Client: The target is a rhodanese-like domain-containing protein from the Terrabacteria group.

Target sequence: MNRLDYFKARLEANMSPMEYRKAKKEHPENYVLVDVRVGPVTVRKEVLEGATVIPLNELQDRMSELPKEKTIVLYCWDTWCTLASKAAVLLLENGFDAKELYGGLAAWKTLDFPTLGLSEEASSSNGDSGVDCEC

Starting antibody Fv: VH: QVQLVQSGAEVKKPGASVKVSCKAFGYNFLDHAIHWVRQAPGQGLEWVGWINPSRDKTNYAQKFQGRVTMTRDTSISTAYMELSRLRSDDTAVYYCARDLFDPKDENIWGQGTMVTVSS VL: DIQMTQSPSSVSASVGDRVTIACRASESINKFLNWYQQRPGKAPQLLIYAASKLESGVPSRFSGSGSGTDFTLTINSLQPEDFATYYCQQYLRNGATFGGGTKLEIK

A model of the two together, with the target as the first chain:
């Protein structure tokens, strides 16, 4: 893959937070936002408004909970976190339409978009106290 | 009340086309996929395809590629399936159904439309 | 194409019996499997989604299990209204494939 092909593919594989919010506002039932971050609730702390929480280590077993007719938009901490890209590969290999939310939680917060507190019940992950760097 | 209401029975000759309608009630038509499934008399279920009415995006089973067209009219919340070059083995009840591939959404079926193809 | 094989093609049983219906996929479909009930002259109705999850309003005597290639629908303590045809359906990719159906008849 040359650089031109890479950047074309990157544009196809991603939605910016602004693009996602516009698309979600216009067609609210066409998108499912998924938080794939791993680690303890005390580290993750918050979730993007409207996100379904499925940590990457649970996705193989839980992807059947996601709709095939909709675009799955995946996010992690920031551009340095590869978990959302890994999740996208898994979902695309299993017949989903999947994209990454570019810039993840960090970009969302920089744009001052709403988040919600993450509760123990909303997360099925039982992670460690440290920051997840499994990128 | 959420429901899908289909057009009435059709009798067609071989080589003709048929267009079956499916009108949505009680929900936002643009928010949910519509699938078409058929069942020949005394036979099992066969998936024909689906349409995303908000994006006019379709996906057809390989068997029907080139003979089926799925469309919609968003102003009257109605999906359509048109099957061309009809054969006697296209005789079946044709169902529309909402969200067959979405585990969290309510799965709703129309009442079915009998299409009979006979010479 | 992913082929879905149901067995048996028919089963005779009495009210109160436990019945098990099998469905096998030609390749792994993870948990992308639905079960439908169809009464004569009626549209199909979803019973089980994602291999094991009960659809809202479905009695708890229905259960689904399996992952990968082998799946089972179980009906505990059959009721008169359960005599119908049952279909499995994969939805892993490129549309759907239904099994051939299992007709459950009163003995």
């Amino acid at each position: 893959m040359n650089r031109l092909d890479y950047f074309k593919a990157r544009l196809e594989a991603n939605m910016s937070p602004m693009e996602y919010r516009k698309a979600k506002k216009e067609h609210p039932e066409n998108y499912v936002l998924v938080d794939v971050r791993v680690g303890p609730v005390t580290v993750r702390k918050e979730v993007l408004e409207g996100a379904t929480v499925i940590p990457l280590n649970e996705l193989q077993d839980r992807m059947s909970e996601l709709p095939k007719e909709k675009t799955i938009v995946l996010y992690c901490w920031d551009t340095w976190c590869t978990l959302a890209s890994k999740a996208a590969v898994l979902l695309l290999e299993n017949g989903f339409d999947a994209k990454e939310l570019y810039g993840g939680l960090a970009a969302w917060k920089t744009l001052d978009f709403p988040t919600l507190g993450l509760s123990e019940e909303a997360s099925s992950s039982n992670g460690d106290s440290g920051v997840d760097c499994e990128c | 009340q959420v429901q899908l209401v289909q057009s009435g029975a059709e009798v067609k000759k071989p080589g003709a086309s048929v267009k079956v309608s499916c009108k949505a009630f009680g929900y936002n038509f643009l928010d949910h996929a519509i699938h078409w499934v058929r069942q020949a008399p005394g036979q099992g279920l066969e998936w024909v395809g689906w349409i995303n009415p908000s994006r006019d995006k379709t996906n057809y089973a390989q068997k029907f590629q080139g003979r089926v067209t799925m469309t919609r009219d968003t102003s009257i919340s109605t999906a359509y399936m048109e099957l061309s070059r009809l054969r006697s083995d296209d005789t079946a009840v044709y169902y529309c159904a909402r969200d067959l591939f979405d585990p969290k959404d309510e799965n709703i079926w129309g009442q079915g439309t009998m299409v009979t193809v006979s010479s | 194409d992913i082929q879905m094989t149901q067995s048996p093609s028919s089963v005779s049983a009495s009210v109160g019996d436990r019945v098990t219906i099998a469905c096998r996929a030609s390749e792994s479909i993870n948990k992308f499997l639905n079960w439908y009930q169809q009464r004569p002259g009626k549209a199909p109705q979803l019973l089980i989604y994602a291999a094991s999850k009960l659809e809202s309003g479905v009695p708890s005597r229905f259960s689904g299990s399996g992952s990968g290639t082998d799946f089972t629908l179980t009906i505990n303590s059959l009721q008169p209204e359960d005599f119908a045809t049952y279909y499995c359906q994969q939805y892993l990719r490129n549309g759907a494939t239904f099994g051939g159906g299992t007709k459950l008849e009163i003995k």

Consultant: Nothing here is measured; all structures and effects on binding are a model's predictions.

Client: Numbering each chain sequentially, does H:S54K leave binding better or worse than at the start?

Consultant: Better, by prediction. In CDR-H2, H:Ser54 hydrogen-bonds to target Asn30, whereas lysine bonds to target Tyr31. H:Asp31 also gains hydrogen bonds to target His27 and the Glu29 backbone, though L:Leu92 leaves target Asn94. The longer side chain may help seat neighbouring CDR-H1. This variant becomes the baseline.

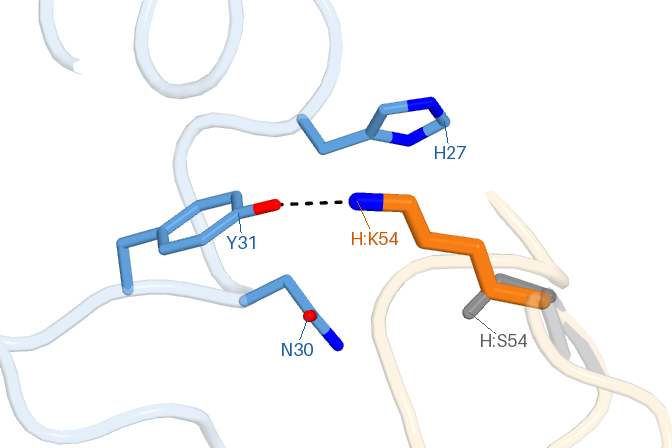
H:S54K near target His27, Asn30 and Tyr31, with the old binder laid onto the new pose (old side chain gray, new orange, target residues blue). Each close-up shows one of several predicted models, with close polar atoms joined by dashes; only those that persist from model to model count as bonds in the text.

Client: What would you expect from H:L100I + L:N30R?

Consultant: Expect much weaker binding. In the baseline, the H:Leu100 backbone hydrogen-bonds to target Glu69, and L:Asn30 to the backbone of target Gln60. The variant has no reliable placement. Branching near the backbone or arginine's bulk could be responsible, but their effects cannot be separated.

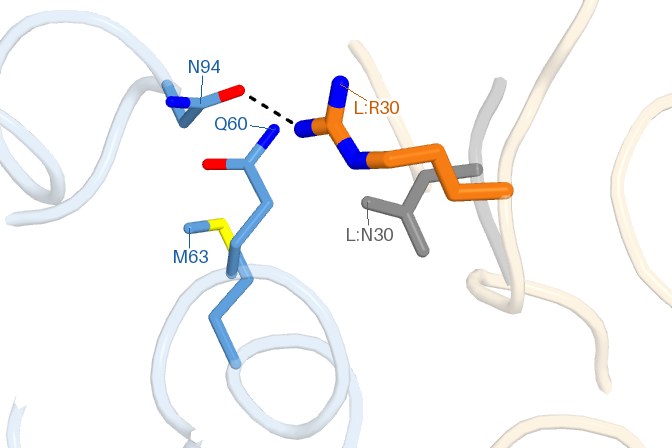
L:N30R with target Gln60, Met63 and Asn94.

Client: Up, down or flat after H:F101E + H:P103A?

Consultant: Sharply down, the model predicts. H:Phe101 lies against target Lys68 and Glu69, bonding to both through its backbone, while H:Pro103 rests on target Glu65 and Leu66. The new contacts are uncertain. Glutamate may repel Glu69, and losing proline may loosen CDR-H3.

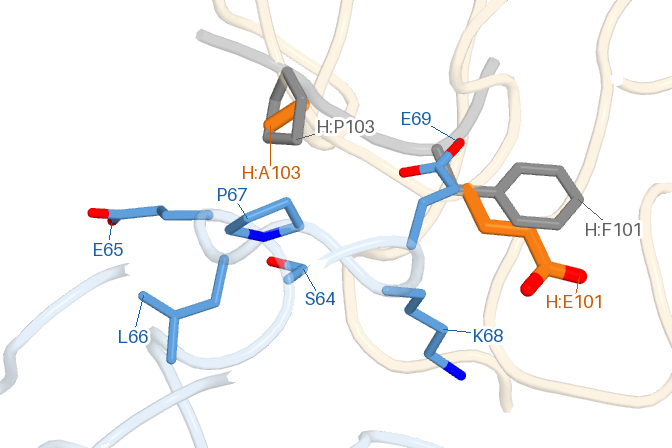
H:F101E + H:P103A laid onto the earlier pose, beside target Ser64 through Glu69.

Client: Is L:K53G better or worse than the baseline?

Consultant: Far worse, as computed. L:Lys53 in CDR-L2 leans on target Glu65, and with glycine no convincing complex emerges. Removing a positive side chain beside an acid could explain that, as could a more flexible backbone.

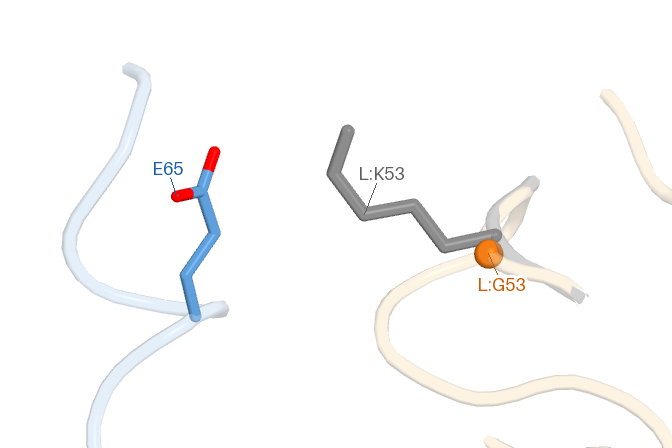
L:K53G laid onto the earlier pose, beside target Glu65.

Client: What should I expect from H:K54H?

Consultant: Expect roughly unchanged binding. Histidine trades the hydrogen bond to target Tyr31 for packing against target His27. H:Asp31 stops packing against target Asn30, and H:His32 loses its bond to target Glu29. The ring's contact may offset those losses. The baseline keeps lysine.

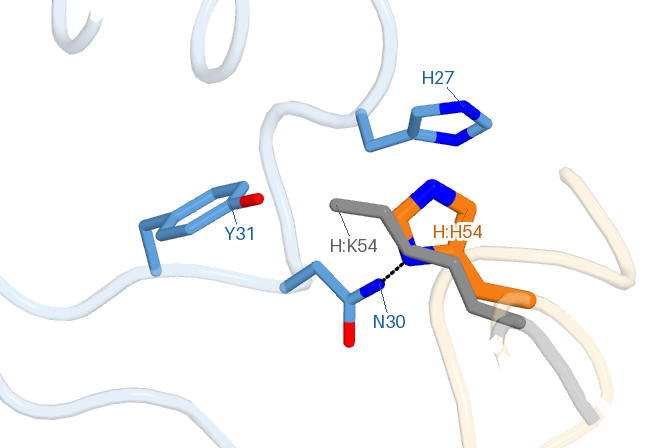
H:K54H with target His27, Asn30 and Tyr31.

Client: Up, down or flat with H:L100Y + H:F101N?

Consultant: Far down, by prediction. Both original residues offer backbone hydrogen bonds to target Glu69, and H:Phe101 also holds target Lys68. The variant cannot be placed with confidence. Moving the aromatic ring one position might distort this stretch, though neither substitution is isolated.

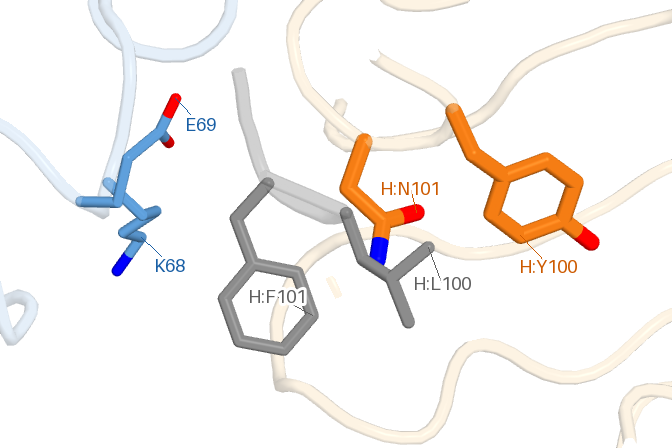
H:L100Y + H:F101N with target Lys68 and Glu69.

Client: Tell me whether H:D31S makes binding better or worse.

Consultant: Much worse in the model. H:Asp31 in CDR-H1 nestles against target His27, Glu29 and Asn30, with hydrogen bonds to each. Serine yields no trustworthy pose; it may be too short, or lack the charge, to sustain that network.

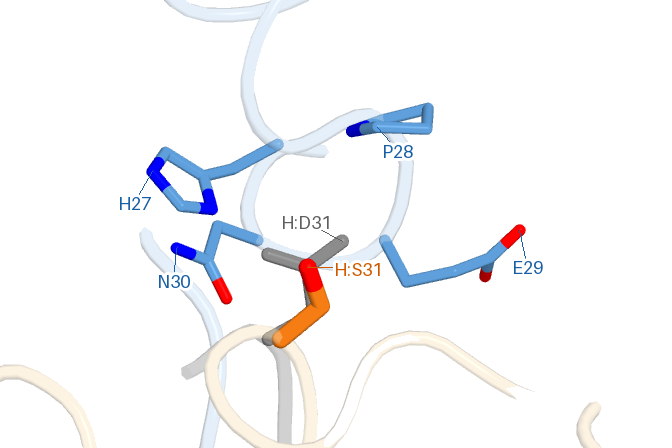
H:D31S with target His27, Pro28, Glu29 and Asn30.

Client: What would H:D102E + L:L92Q do?

Consultant: Expect far weaker binding. H:Asp102 touches target Pro67, bonds through its backbone to target Glu69 and forms a salt bridge with target Lys70. The L:Leu92 backbone bonds to target Lys68. The variant's arrangement is unresolved. A longer acid may fit poorly near Glu69, or glutamine may unsettle CDR-L3.

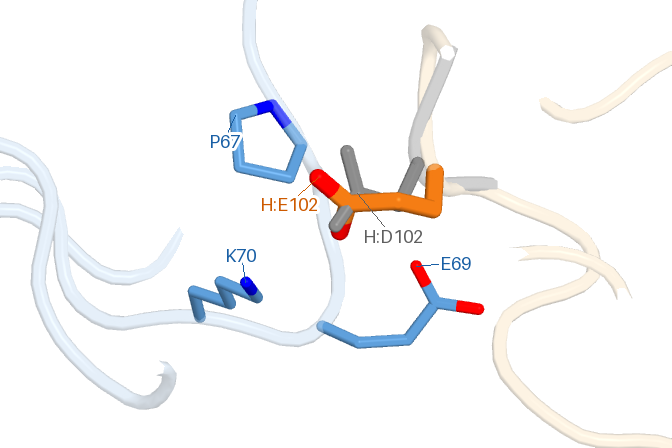
H:D102E with target Pro67, Glu69 and Lys70.

Client: Binding after H:D105T + L:R93G: up, down or flat?

Consultant: Up, as predicted by the model. H:Asp105 pairs with target Lys70 but sits near the like charge of target Glu29; threonine only grazes Lys70. L:Arg93 hardly meets target Lys68, whereas glycine makes a backbone hydrogen bond to it, replacing the one from L:Leu92. L:Lys53 loses its packing against target Glu65. Reduced repulsion, a more adaptable CDR-L3, or both may account for the gain. Both substitutions enter the baseline.

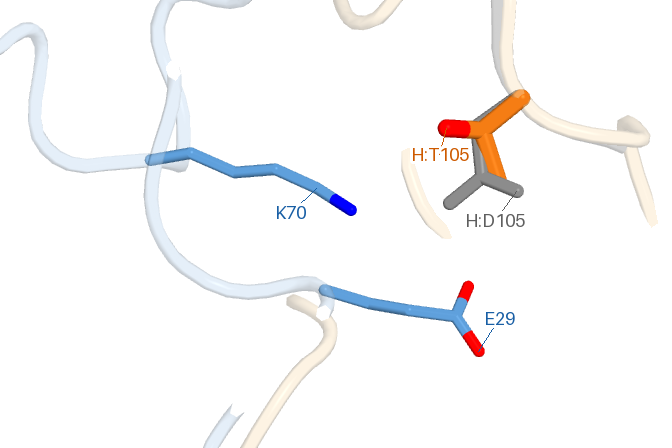
H:D105T with target Glu29 and Lys70.

Client: Does H:F101S + L:N94D come out better or worse?

Consultant: Worse, by prediction. Serine keeps the contacts of H:Phe101 with target Lys68 and Glu69 and adds a hydrogen bond to Glu69. L:Asp94 gives up asparagine's faint contact with target Gly95. L:Leu92 regains its bond to Lys68, but H:Trp50 and H:Leu100 lose contacts with Glu69, and H:Asp99 loses its salt bridge to target Lys70. Those surrounding losses seem to outweigh the added bonds.

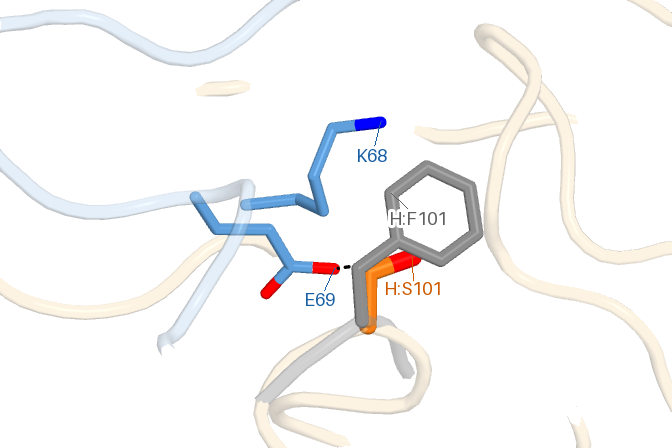
H:F101S with target Lys68 and Glu69.

Client: What do you expect of H:D31N?

Consultant: Expect a large loss of binding. Aspartate's hydrogen bonds to target His27 and the Glu29 backbone give way to an uncertain pose. Asparagine is about the same size, so this and the serine result suggest that the carboxylate itself matters.

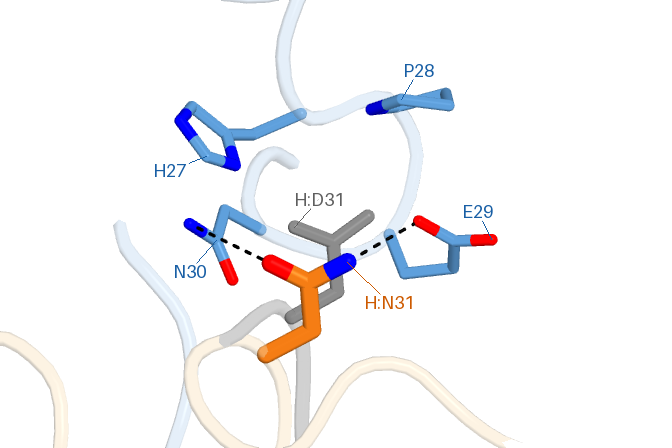
H:D31N with target His27, Pro28, Glu29 and Asn30.

Client: Up, down or flat for H:K54S?

Consultant: Steeply down in the model. Lysine here touches target His27 and bonds to target Tyr31; serine returns to target Asn30. H:Asp31 loses its Asn30 packing and its bond to the backbone of target Glu29, and H:His32 loses its Glu29 bond. The tolerated histidine variant shares these CDR-H1 losses except for the backbone bond, so that bond, or reaching His27, may be what counts.

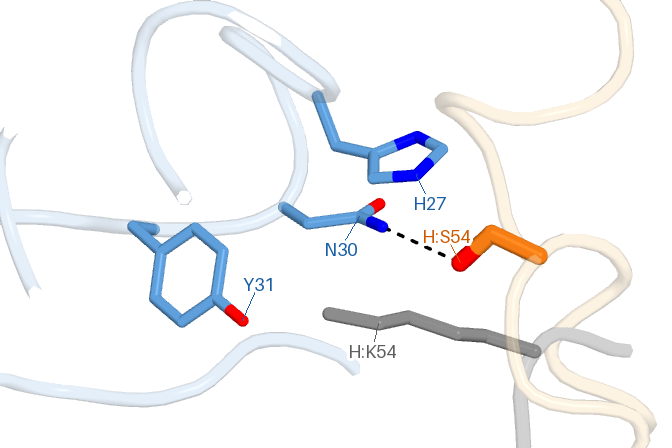
H:K54S with target His27, Asn30 and Tyr31.

Client: Is binding better or worse with H:L30T + H:D99G?

Consultant: Worse, as modelled. H:Leu30 rests against target His27, while threonine only brushes it and target Asn30. Glycine removes the H:Asp99 charge near target Glu69, but also its salt bridge to target Lys70. H:Asp102 loses its backbone bond to Glu69 and sits close to that charge, as H:Asp31 does to target Glu29. Repulsion appears to move elsewhere, though either substitution could cause the decline.

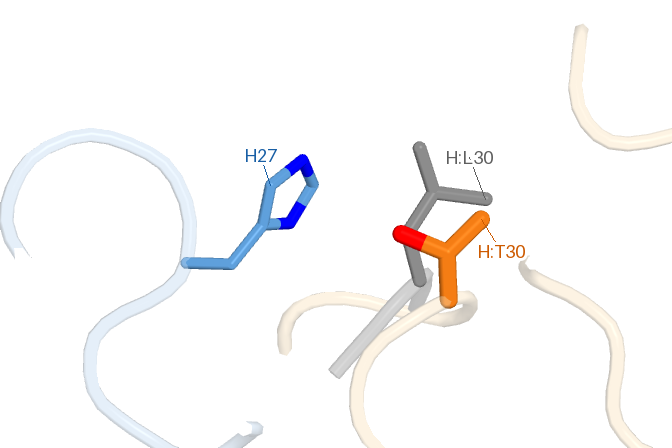
H:L30T with target His27.

Client: What would you expect with H:F101G + H:T105I?

Consultant: Expect much weaker binding. H:Phe101 covers target Lys68 and Glu69, while H:Thr105 scarcely reaches target Lys70. No dependable pose shows what replaces these contacts. Exchanging the ring for flexible glycine is a plausible cause, but isoleucine may contribute.

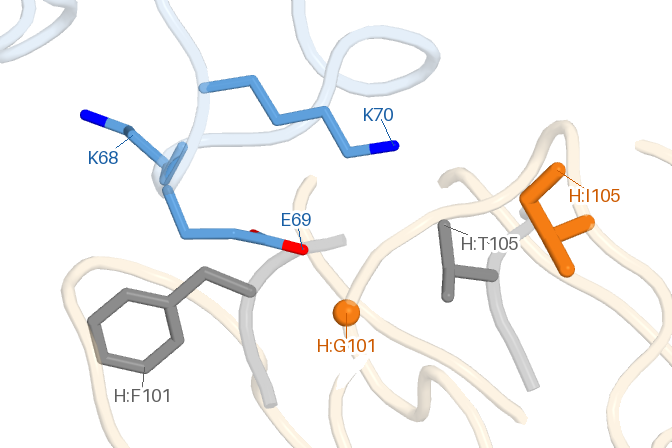
H:F101G + H:T105I with target Lys68, Glu69 and Lys70.

Client: Up, down or flat after L:F32R?

Consultant: Far down, the prediction says. L:Phe32 in CDR-L1 sits among target Met63, Ser64, Lys68 and Phe96. With arginine, the model finds no clear binding mode. A positive side chain probably suits this partly hydrophobic patch poorly, especially beside a lysine.

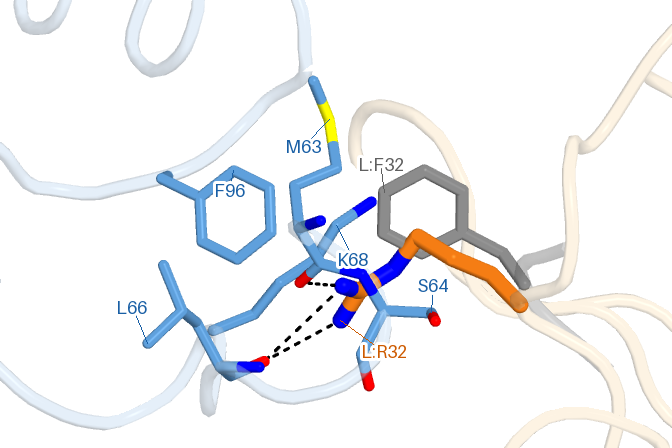
L:F32R with target Met63, Ser64, Leu66, Lys68 and Phe96.

Client: Does H:D102A leave binding better or worse?

Consultant: Better, by prediction. Aspartate's packing against target Pro67 and Lys70, its Lys70 salt bridge and its backbone bond to target Glu69 give way to alanine resting on target Glu65. H:Asp31 gains a backbone bond to Lys70, and L:Lys53 returns to Glu65. Meanwhile, H:Phe101 loses its backbone bond to target Lys68, and H:Pro103 leaves target Glu65 and Leu66. The contacts alone do not explain the gain; shedding a charge near an acidic surface may help. The substitution is kept.

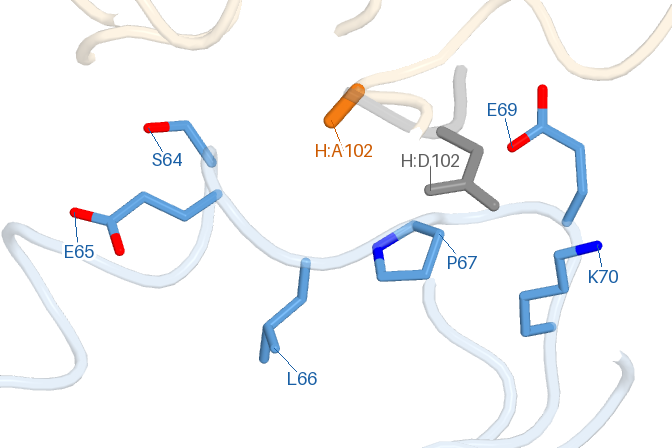
H:D102A with target Ser64, Glu65, Leu66, Pro67, Glu69 and Lys70.

Client: Which design is best overall?

Consultant: The one carrying H:S54K + H:D102A + H:D105T + L:R93G. It is predicted to bind far better than the start, with a confidently modelled interface.

Final sequence: VH: QVQLVQSGAEVKKPGASVKVSCKAFGYNFLDHAIHWVRQAPGQGLEWVGWINPKRDKTNYAQKFQGRVTMTRDTSISTAYMELSRLRSDDTAVYYCARDLFAPKTENIWGQGTMVTVSS VL: DIQMTQSPSSVSASVGDRVTIACRASESINKFLNWYQQRPGKAPQLLIYAASKLESGVPSRFSGSGSGTDFTLTINSLQPEDFATYYCQQYLGNGATFGGGTKLEIK

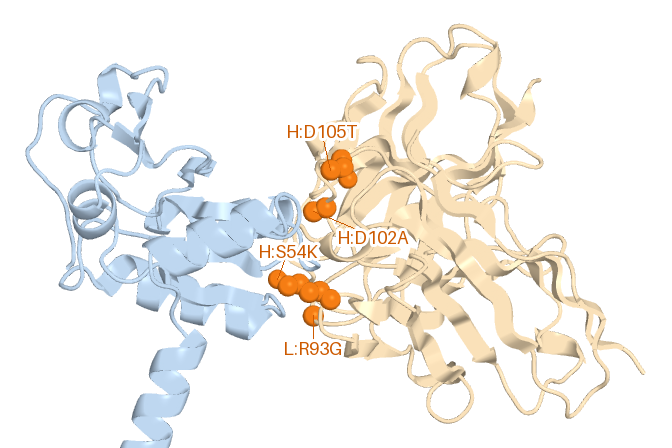
The final complex, with the target pale blue, the binder pale orange and side chains that differ from the start as orange spheres.

Client: What does this target want from a binder?

Consultant: The predictions favor a hold on two target stretches. At His27 to Tyr31, they favor aspartate at H:31 and a side chain with reach, lysine or histidine, at H:54.

Along target Met63 to Lys70, they favor an aromatic ring at L:32 and lysine at L:53, which ends up paired with target Glu65. Target Glu69 takes hydrogen bonds from H:His35 and the CDR-H3 backbone, target Lys68 from the CDR-L3 backbone, and target Lys70 pairs with H:Asp99. H:Phe101 and H:Asp99 look worth keeping, though neither is changed alone. Small, neutral alanine is favored at H:102, and H:Thr105 with L:Gly93 is favored as a pair.

The predictions argue against serine or asparagine at H:31, serine at H:54, arginine at L:32 and glycine at L:53. They also caution against guarding every salt bridge: on this acidic surface, a binder aspartate that reaches a target lysine may cost more than it contributes.